# A nanobody against a bacterial zinc ribbon protein

The chemical problem at this site was to cover two kinds of surface at once: helices bearing large aromatic side chains, and a neighbouring loop of mostly small residues with an acidic group among them. The target was a putative zinc ribbon domain-containing protein from bacteria, and the binder a 125-residue nanobody.

Target sequence: MAEFCHSCGASLADPSMKGPSAQYCKYCTDATGKLRPPAEVQKGIAQWLKSWQPGITEEQAMDRAGHYMKAMPAWAEK

Starting nanobody: DVQLVESGGGLVQPGGSLRLSCAASGRDFSLYAYGWFRQAPGKAREFVVAIMPNGVTFDAVSLEGRFTISRDNAKNTVYLQINSLRPEDTAVYYCASPRPSRPGGEDPDEDSFYWGQGTLVTVSS

Co-folded model of the target and the binder:
């Protein structure tokens, strides 16, 4: 099992993040453990970023979520 | 009983630097995100910067990158390095940690943050 979700960086040692995948947290996969499309993951990360900074727009949150994802193993460009 | 205790605030000159510390206890430190907020006199508390369990960071949209967060899992401590200090950085700085390590992706219940008591940073000429 990976130490962190390869999609969003959440700790996989946290029981509340565990799902059926060894590499991804439950919020980044469907019920079978298959990684969600990048647009769906981006939306979830954007909502989390807004919880830290509620005053940003949806456009700002989505843009920053996209940049955040590029630091993650699942989403980094080769 | 999660506790976050900030230290390192004080009086500094414009252009100076300061490092704040946040000692955390009451949870398994390495599992969680931590961040810094600040509240200037007469203003709402605002987000400054956060660090994820894997070490990736993100900062407030409006800041110029003068604030650098780091964490030391061995010491259960989060740091905030503030450079090129300006009078408008005068504020009480708060350490915070959200209850989950990442909110749910569909409809995150926005917040249960644990908060420290704050440490005052005063920037004056």
């Amino acid at each position: 099992m990976a130490e962190f979700c390869h999609s969003c960086g959440a700790s996989l040692a946290d029981p509340s993040m565990k799902g059926p995948s060894a590499q991804y947290c439950k919020y980044c996969t469907d019920a079978t453990g298959k990684l969600r499309p990048p647009a769906e993951v981006q939306k979830g990360i954007a909502q989390w970023l807004k919880s830290w900074q509620p005053g940003i727009t949806e456009e700002q949150a989505m843009d920053r979520a996209g940049h955040y994802m590029k630091a993650m193993p699942a989403w980094a460009e080769k | 009983d999660v506790q976050l205790v900030e230290s390192g605030g004080g009086l500094v000159q414009p252009g100076g630097s300061l490092r704040l510390s946040c000692a955390a206890s009451g949870r398994d430190f390495s599992l969680y995100a931590y961040g810094w907020f600040r509240q200037a006199p007469g203003k709402a508390r605002e987000f400054v910067v956060a660090i994820m369990p894997n070490g990736v960071t993100f900062d407030a949209v409006s800041l110029e990158g003068r604030f650098t967060i780091s964490r030391d899992n061995a010491k259960n401590t989060v740091y905030l390095q503030i450079n090129s200090l300006r009078p408008e950085d005068t504020a009480v700085y708060y350490c915070a940690s959200p209850r989950p390590s990442r909110p749910g992706g569909e409809d995150p219940d926005e917040d249960s943050f644990y908060w420290g008591q704050g440490t005052l940073v005063t920037v004056s000429s």

All structures and effects described here were computed, and none was measured by experiment. Numbering runs sequentially along each chain and follows no antibody scheme. Each step made substitutions in the template, meaning the best nanobody up to that point.

In the starting model, binder Ala33, Phe37, Phe47, Ala50, Phe58, Pro98 and Phe113 surrounded target Trp52. CDR1 also reached the target loop at Ala13 and Asp14, CDR2 met target Phe4 and Tyr68, and all three CDRs touched target Trp48.

## Step 1: p.Ser101Phe and p.Gly105Glu

In CDR3, Ser101 hydrogen-bonded to target Asp14, while Gly105 grazed target Tyr27, Gly44 and Gln47. Predicted binding under the pair was roughly preserved, and the template stayed. Phe101 gave up the hydrogen bond to lie against target Trp48, which binder Pro103 no longer touched, and Glu105 found no stable partner. Gains and losses may have cancelled.

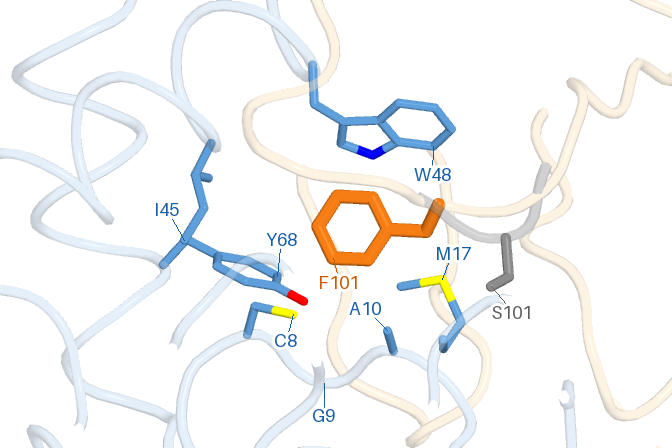
The p.Ser101Phe site, with the old side chain gray, the new one orange, and target residues including Met17 and Trp48 blue. Dashes in these pictures mark polar contacts in a single prediction; the text goes by what most predictions agree on, which may be fewer bonds.

## Step 2: p.Pro103Phe

Pro103 in CDR3 rested on target Trp48. The computed effect was about neutral, and the substitution was dropped. Phenylalanine kept that contact and added target Cys8 and Tyr68, while binder Pro108 reached target Ser51. Perhaps losing proline's rigidity offset the extra coverage.

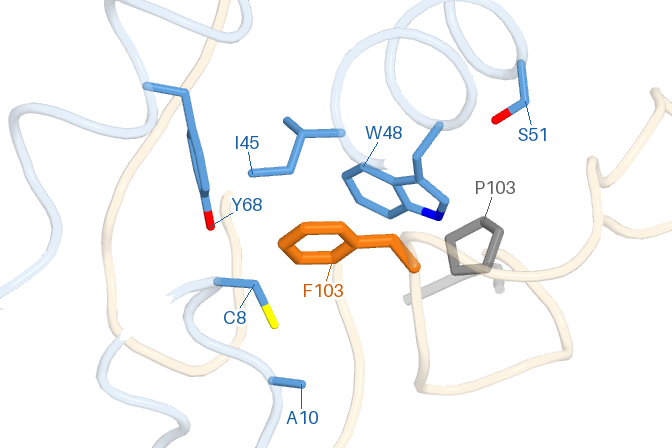
The p.Pro103Phe site with target Cys8, Trp48 and Tyr68.

## Step 3: p.Pro108Asn

Pro108, further along CDR3, had no persistent target contact in the template. Scoring p.Pro108Asn suggested essentially unchanged binding, so proline stayed. Asparagine found no partner either, which probably explains the indifference.

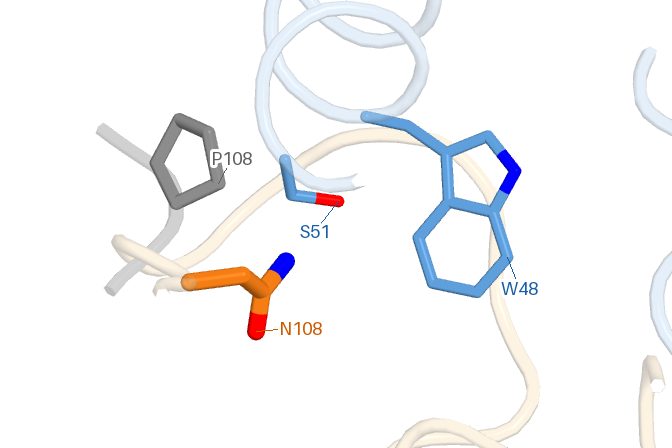
The p.Pro108Asn site with target Trp48 and Ser51, the old binder superposed on the new pose.

## Step 4: p.Leu31Tyr and p.Gly104Val

Leu31 in CDR1 lay against target Ala13 and Asp14, and Gly104 in CDR3 just brushed target Tyr27. Relative to the template, the pair strengthened the predicted association, and both were carried forward.

Tyr31 kept leucine's contacts, added target Pro15 and hydrogen-bonded to the Ala13 backbone. Val104 settled against target Cys8, Gly44 and Ile45. Binder Pro103 gained target Ala10, although binder Asp59 lost its salt bridge to target Arg64. A ring with a polar tip plausibly suits the loop, and valine supplies nonpolar surface that glycine lacks, but their contributions were not separated.

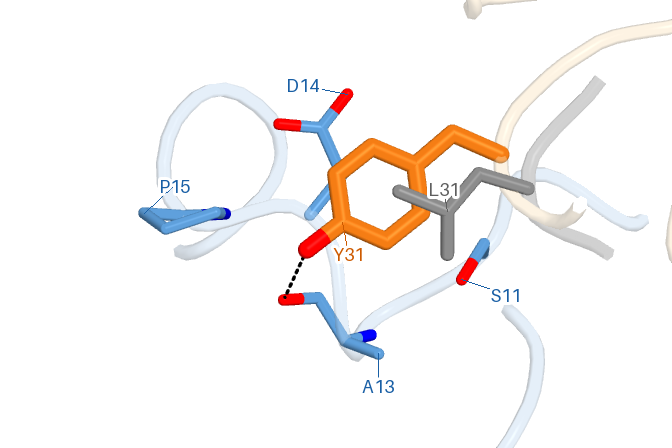
The p.Leu31Tyr site with target Ala13, Asp14 and Pro15.

## Step 5: p.Ala50Pro and p.Ser101Thr

Ala50 in CDR2 touched target Trp52, and binder Ser101 bonded to target Asp14. Modelled binding was severely impaired, and neither substitution was kept. The variant could not be placed reliably on the target. I suspect proline, which removes a backbone hydrogen-bond donor beside the tryptophan, but threonine cannot be excluded.

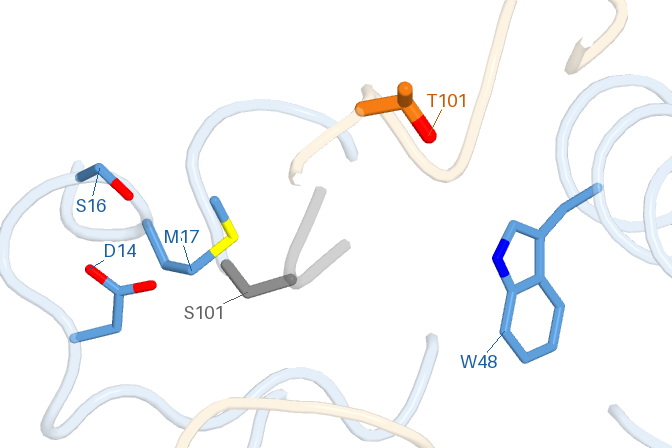
The p.Ser101Thr site with target Asp14, Met17 and Trp48, the variant superposed on the earlier pose.

## Step 6: p.Tyr34Trp

Tyr34 in CDR1 made only glancing contact with target Trp52. The predicted effect was unfavorable, and tyrosine stayed. Tryptophan engaged Trp52 no further. Elsewhere, binder Tyr31 lost target Pro15 and binder Val104 traded target Cys8 for Tyr27, though the Asp59 salt bridge to the target returned. The larger ring may have nudged the binding loops.

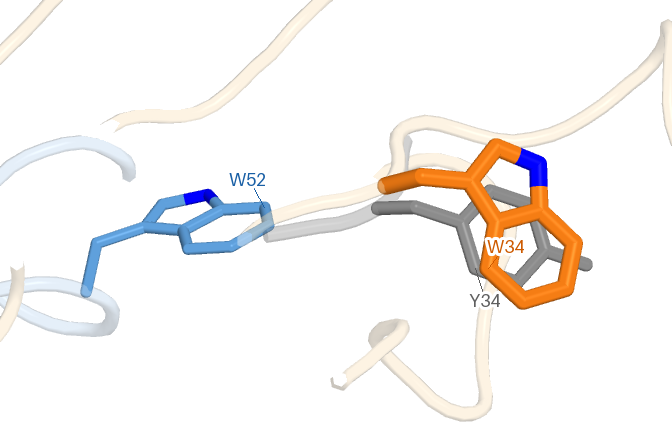
The p.Tyr34Trp site with target Trp52.

## Step 7: p.Gly35Val

Neighbouring Gly35 also scarcely reached target Trp52. Scoring suggested much poorer binding, and valine was rejected. It did contact Trp52, but binder Ala33 and Pro98 both lost that ring. The branched side chain probably took up room the tryptophan needed.

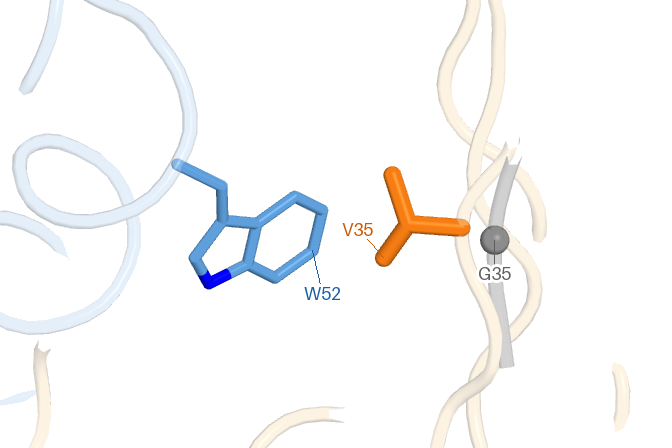
The p.Gly35Val site with target Trp52.

## Step 8: p.Tyr31Arg and p.Asn54Ser

Binder Tyr31 covered target Ala13 through Pro15, and Asn54 in CDR2 touched target Phe4. Together the substitutions greatly weakened the modelled association, leaving the template unchanged. Arg31 kept the backbone hydrogen bond but exchanged target Pro15 for Ser11, while Ser54 still met Phe4. Among other rearrangements, binder Ala33, Pro53 and Arg102 lost target Trp48, Phe4 and Tyr27, respectively. Reduced packing on these rings may have mattered, but this step could not apportion blame.

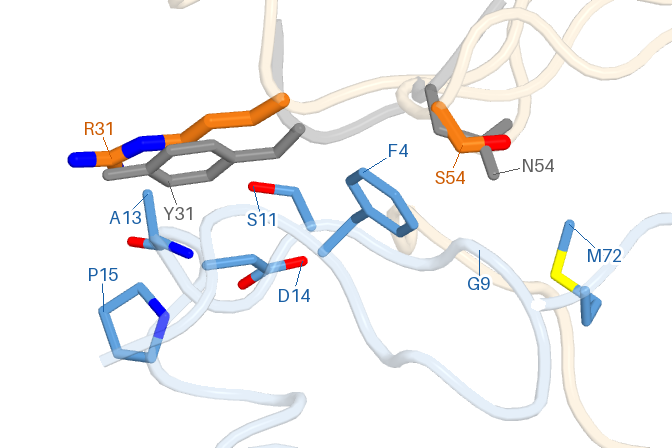
The p.Tyr31Arg and p.Asn54Ser sites with target Phe4, Ser11, Ala13, Asp14 and Pro15.

## Step 9: p.Asp111Ser

Asp111 in CDR3 had no lasting contact with the target. Predicted binding under p.Asp111Ser was impaired, so aspartate stayed. Serine made no lasting contact either, and the contacts leave this result unexplained.

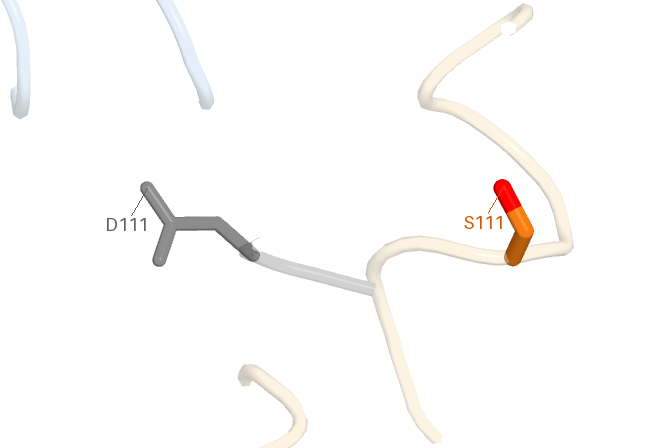
The p.Asp111Ser site, the old binder superposed on the new pose, with no target residue near enough to draw.

## Step 10: p.Gly105Ser

By now binder Gly105 formed a main-chain hydrogen bond with the backbone of target Gly44. The computed effect of serine was favorable, and it entered the template. Ser105 preserved the bond and added contacts with target Gln47 and Trp48, while binder Glu106 reached target Tyr27. A small side chain apparently fitted against the helix without separating the backbones.

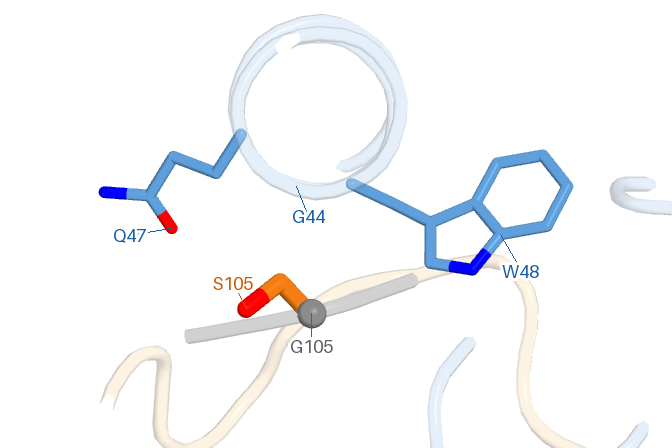
The p.Gly105Ser site with target Gly44, Gln47 and Trp48.

## Step 11: p.Tyr31Arg

Binder Tyr31, bonded to target Ala13 and resting on Asp14 and Pro15, was now replaced alone. Scoring suggested far poorer binding, and tyrosine was retained. Arginine again kept the hydrogen bond and swapped target Pro15 for Ser11. This substitution could therefore account for step 8, and the ring's fit seemed to matter more than a positive charge near target Asp14.

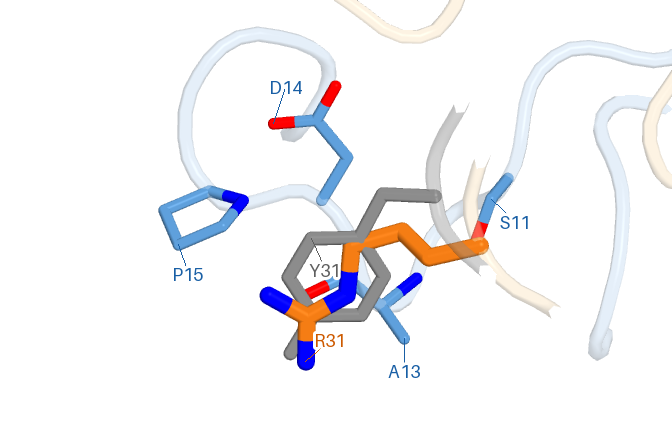
The p.Tyr31Arg site with target Ser11, Ala13, Asp14 and Pro15.

## Step 12: p.Tyr34Asp

Binder Tyr34 still only skimmed target Trp52. Relative to the template, aspartate sharply weakened the predicted association and was discarded. The marginal contact persisted, and binder Val104 gained target Tyr27, neither of which explains the loss. Taken with step 6, this suggests that tyrosine supported the nanobody's own structure.

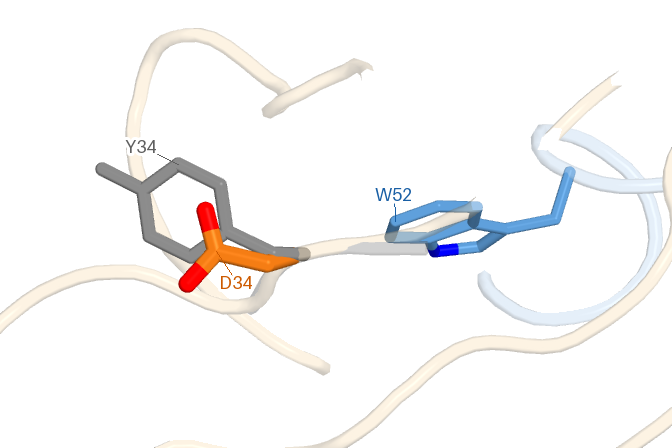
The p.Tyr34Asp site with target Trp52.

## Step 13: p.Asn54Asp and p.Ser105Gln

Binder Asn54 touched target Phe4, and Ser105 engaged target Gly44, Gln47 and Trp48. Modelled binding was heavily impaired, and the pair was dropped. The nanobody shifted: Asp54 hydrogen-bonded to target His67, Gln105 had no stable contact, and binder Tyr31 left target Ala13 and Asp14 for Phe4, Ala71 and Met72. Either a charge beside the phenylalanine or a longer side chain against the helix could have driven the move.

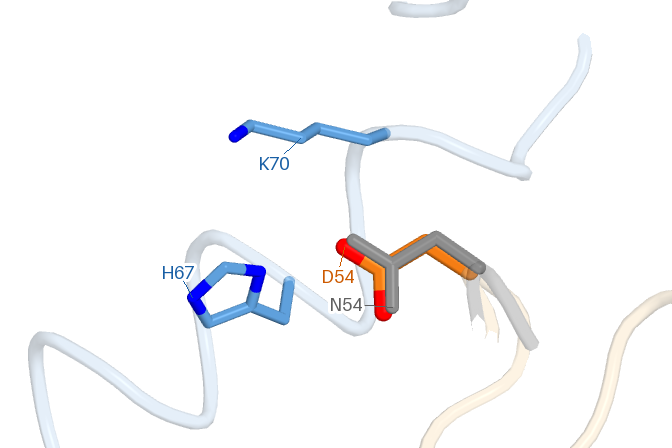
The p.Asn54Asp site with target His67 and Lys70, the old binder superposed on the new pose.

## Step 14: p.Tyr31Lys

In the template, Tyr31 still spanned target Ala13, Asp14 and Pro15. The predicted effect of lysine was strongly unfavorable, and it was not kept. Lys31 touched target Ser11, Ala13 and Asp14 but lost both Pro15 and the backbone hydrogen bond. Again, a flexible cation seemed a poor substitute for the ring.

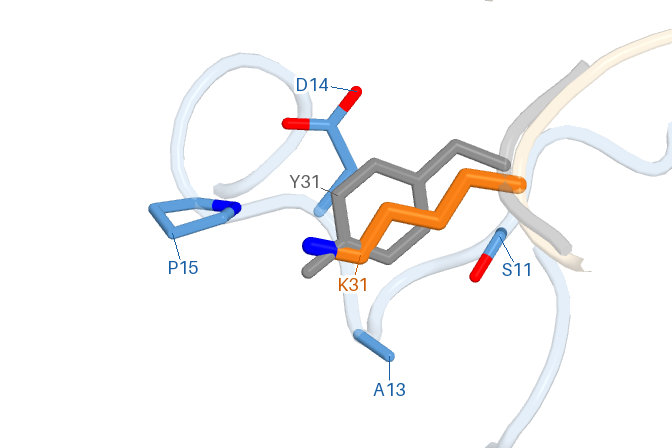
The p.Tyr31Lys site with target Ser11, Ala13, Asp14 and Pro15.

## Step 15: p.Met52Ala

Met52 in CDR2 lay against target Trp48 and Tyr68. Scoring p.Met52Ala suggested better binding, and it joined the template. Alanine kept only Tyr68, and binder Glu106 lost target Tyr27, but binder Asn54 gained target Gly9 and binder Phe58 gained Tyr68. Removing bulk probably let the rest of CDR2 sit closer.

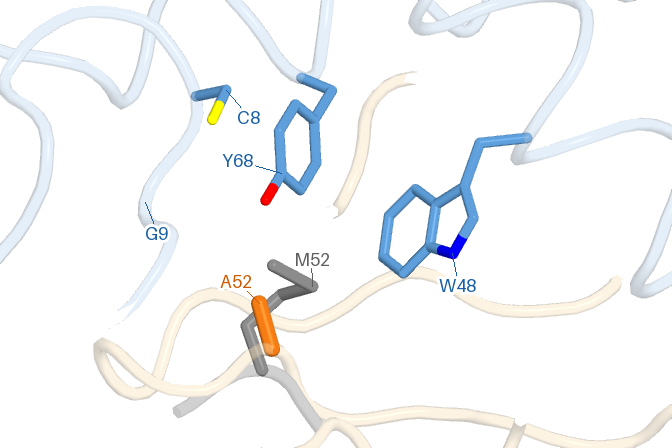
The p.Met52Ala site with target Gly9, Trp48 and Tyr68.

## Step 16: p.Phe58Arg

Phe58 in CDR2 contacted target Trp48, Leu49, Trp52 and Tyr68. Arginine drastically weakened the computed association, and the template stood. No reliable pose emerged, so the new contacts are unknown. Burying a charge in this hydrophobic cluster was probably costly.

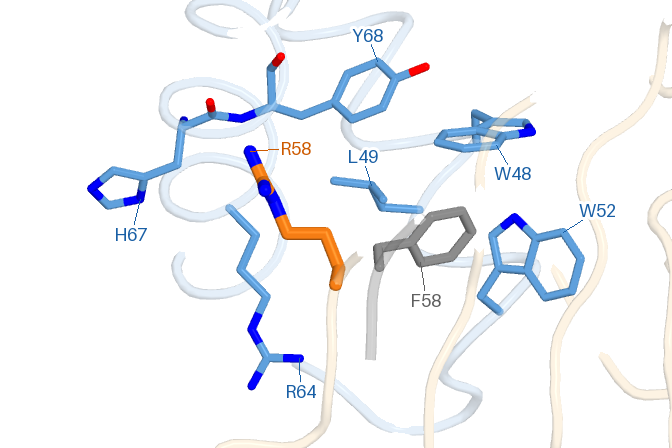
The p.Phe58Arg site with target Trp48, Leu49, Trp52 and Tyr68.

## The resulting nanobody

The best design carried p.Leu31Tyr, p.Met52Ala, p.Gly104Val and p.Gly105Ser. It was predicted to bind far better than the starting nanobody, with a confidently modelled interface.

Final sequence: DVQLVESGGGLVQPGGSLRLSCAASGRDFSYYAYGWFRQAPGKAREFVVAIAPNGVTFDAVSLEGRFTISRDNAKNTVYLQINSLRPEDTAVYYCASPRPSRPVSEDPDEDSFYWGQGTLVTVSS

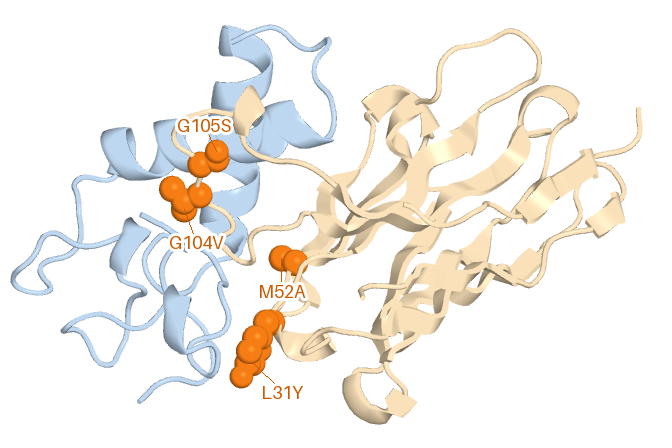
The final complex, with the target pale blue, the binder pale orange and the substituted side chains as orange spheres.

## What this target wants

The predictions favor a hydrophobic enclosure for target Trp52, built from binder Phe37, Phe47, Phe58 and Phe113 together with the compact Ala33, Ala50 and Pro98. Gly35 appears to leave necessary room, and Phe58 extends the packing to target Trp48, Leu49 and Tyr68, with alanine preferred over methionine at binder position 52.

Around that core, they favor tyrosine at binder position 31 against target Ala13 through Pro15, and serine at 105 close to the target's Gly44 backbone. Nonpolar Val104 fits beside it, although it was introduced only together with Tyr31. Binder Tyr34 and Asp111 are worth keeping despite their sparse contacts.

The models disfavor cations at binder positions 31 and 58 and added bulk at 35, as well as the pairs Pro50 with Thr101 and Asp54 with Gln105. Extra aromatic rings in CDR3 brought no evident gain. A new contact is best judged by whether the neighbouring residues keep theirs.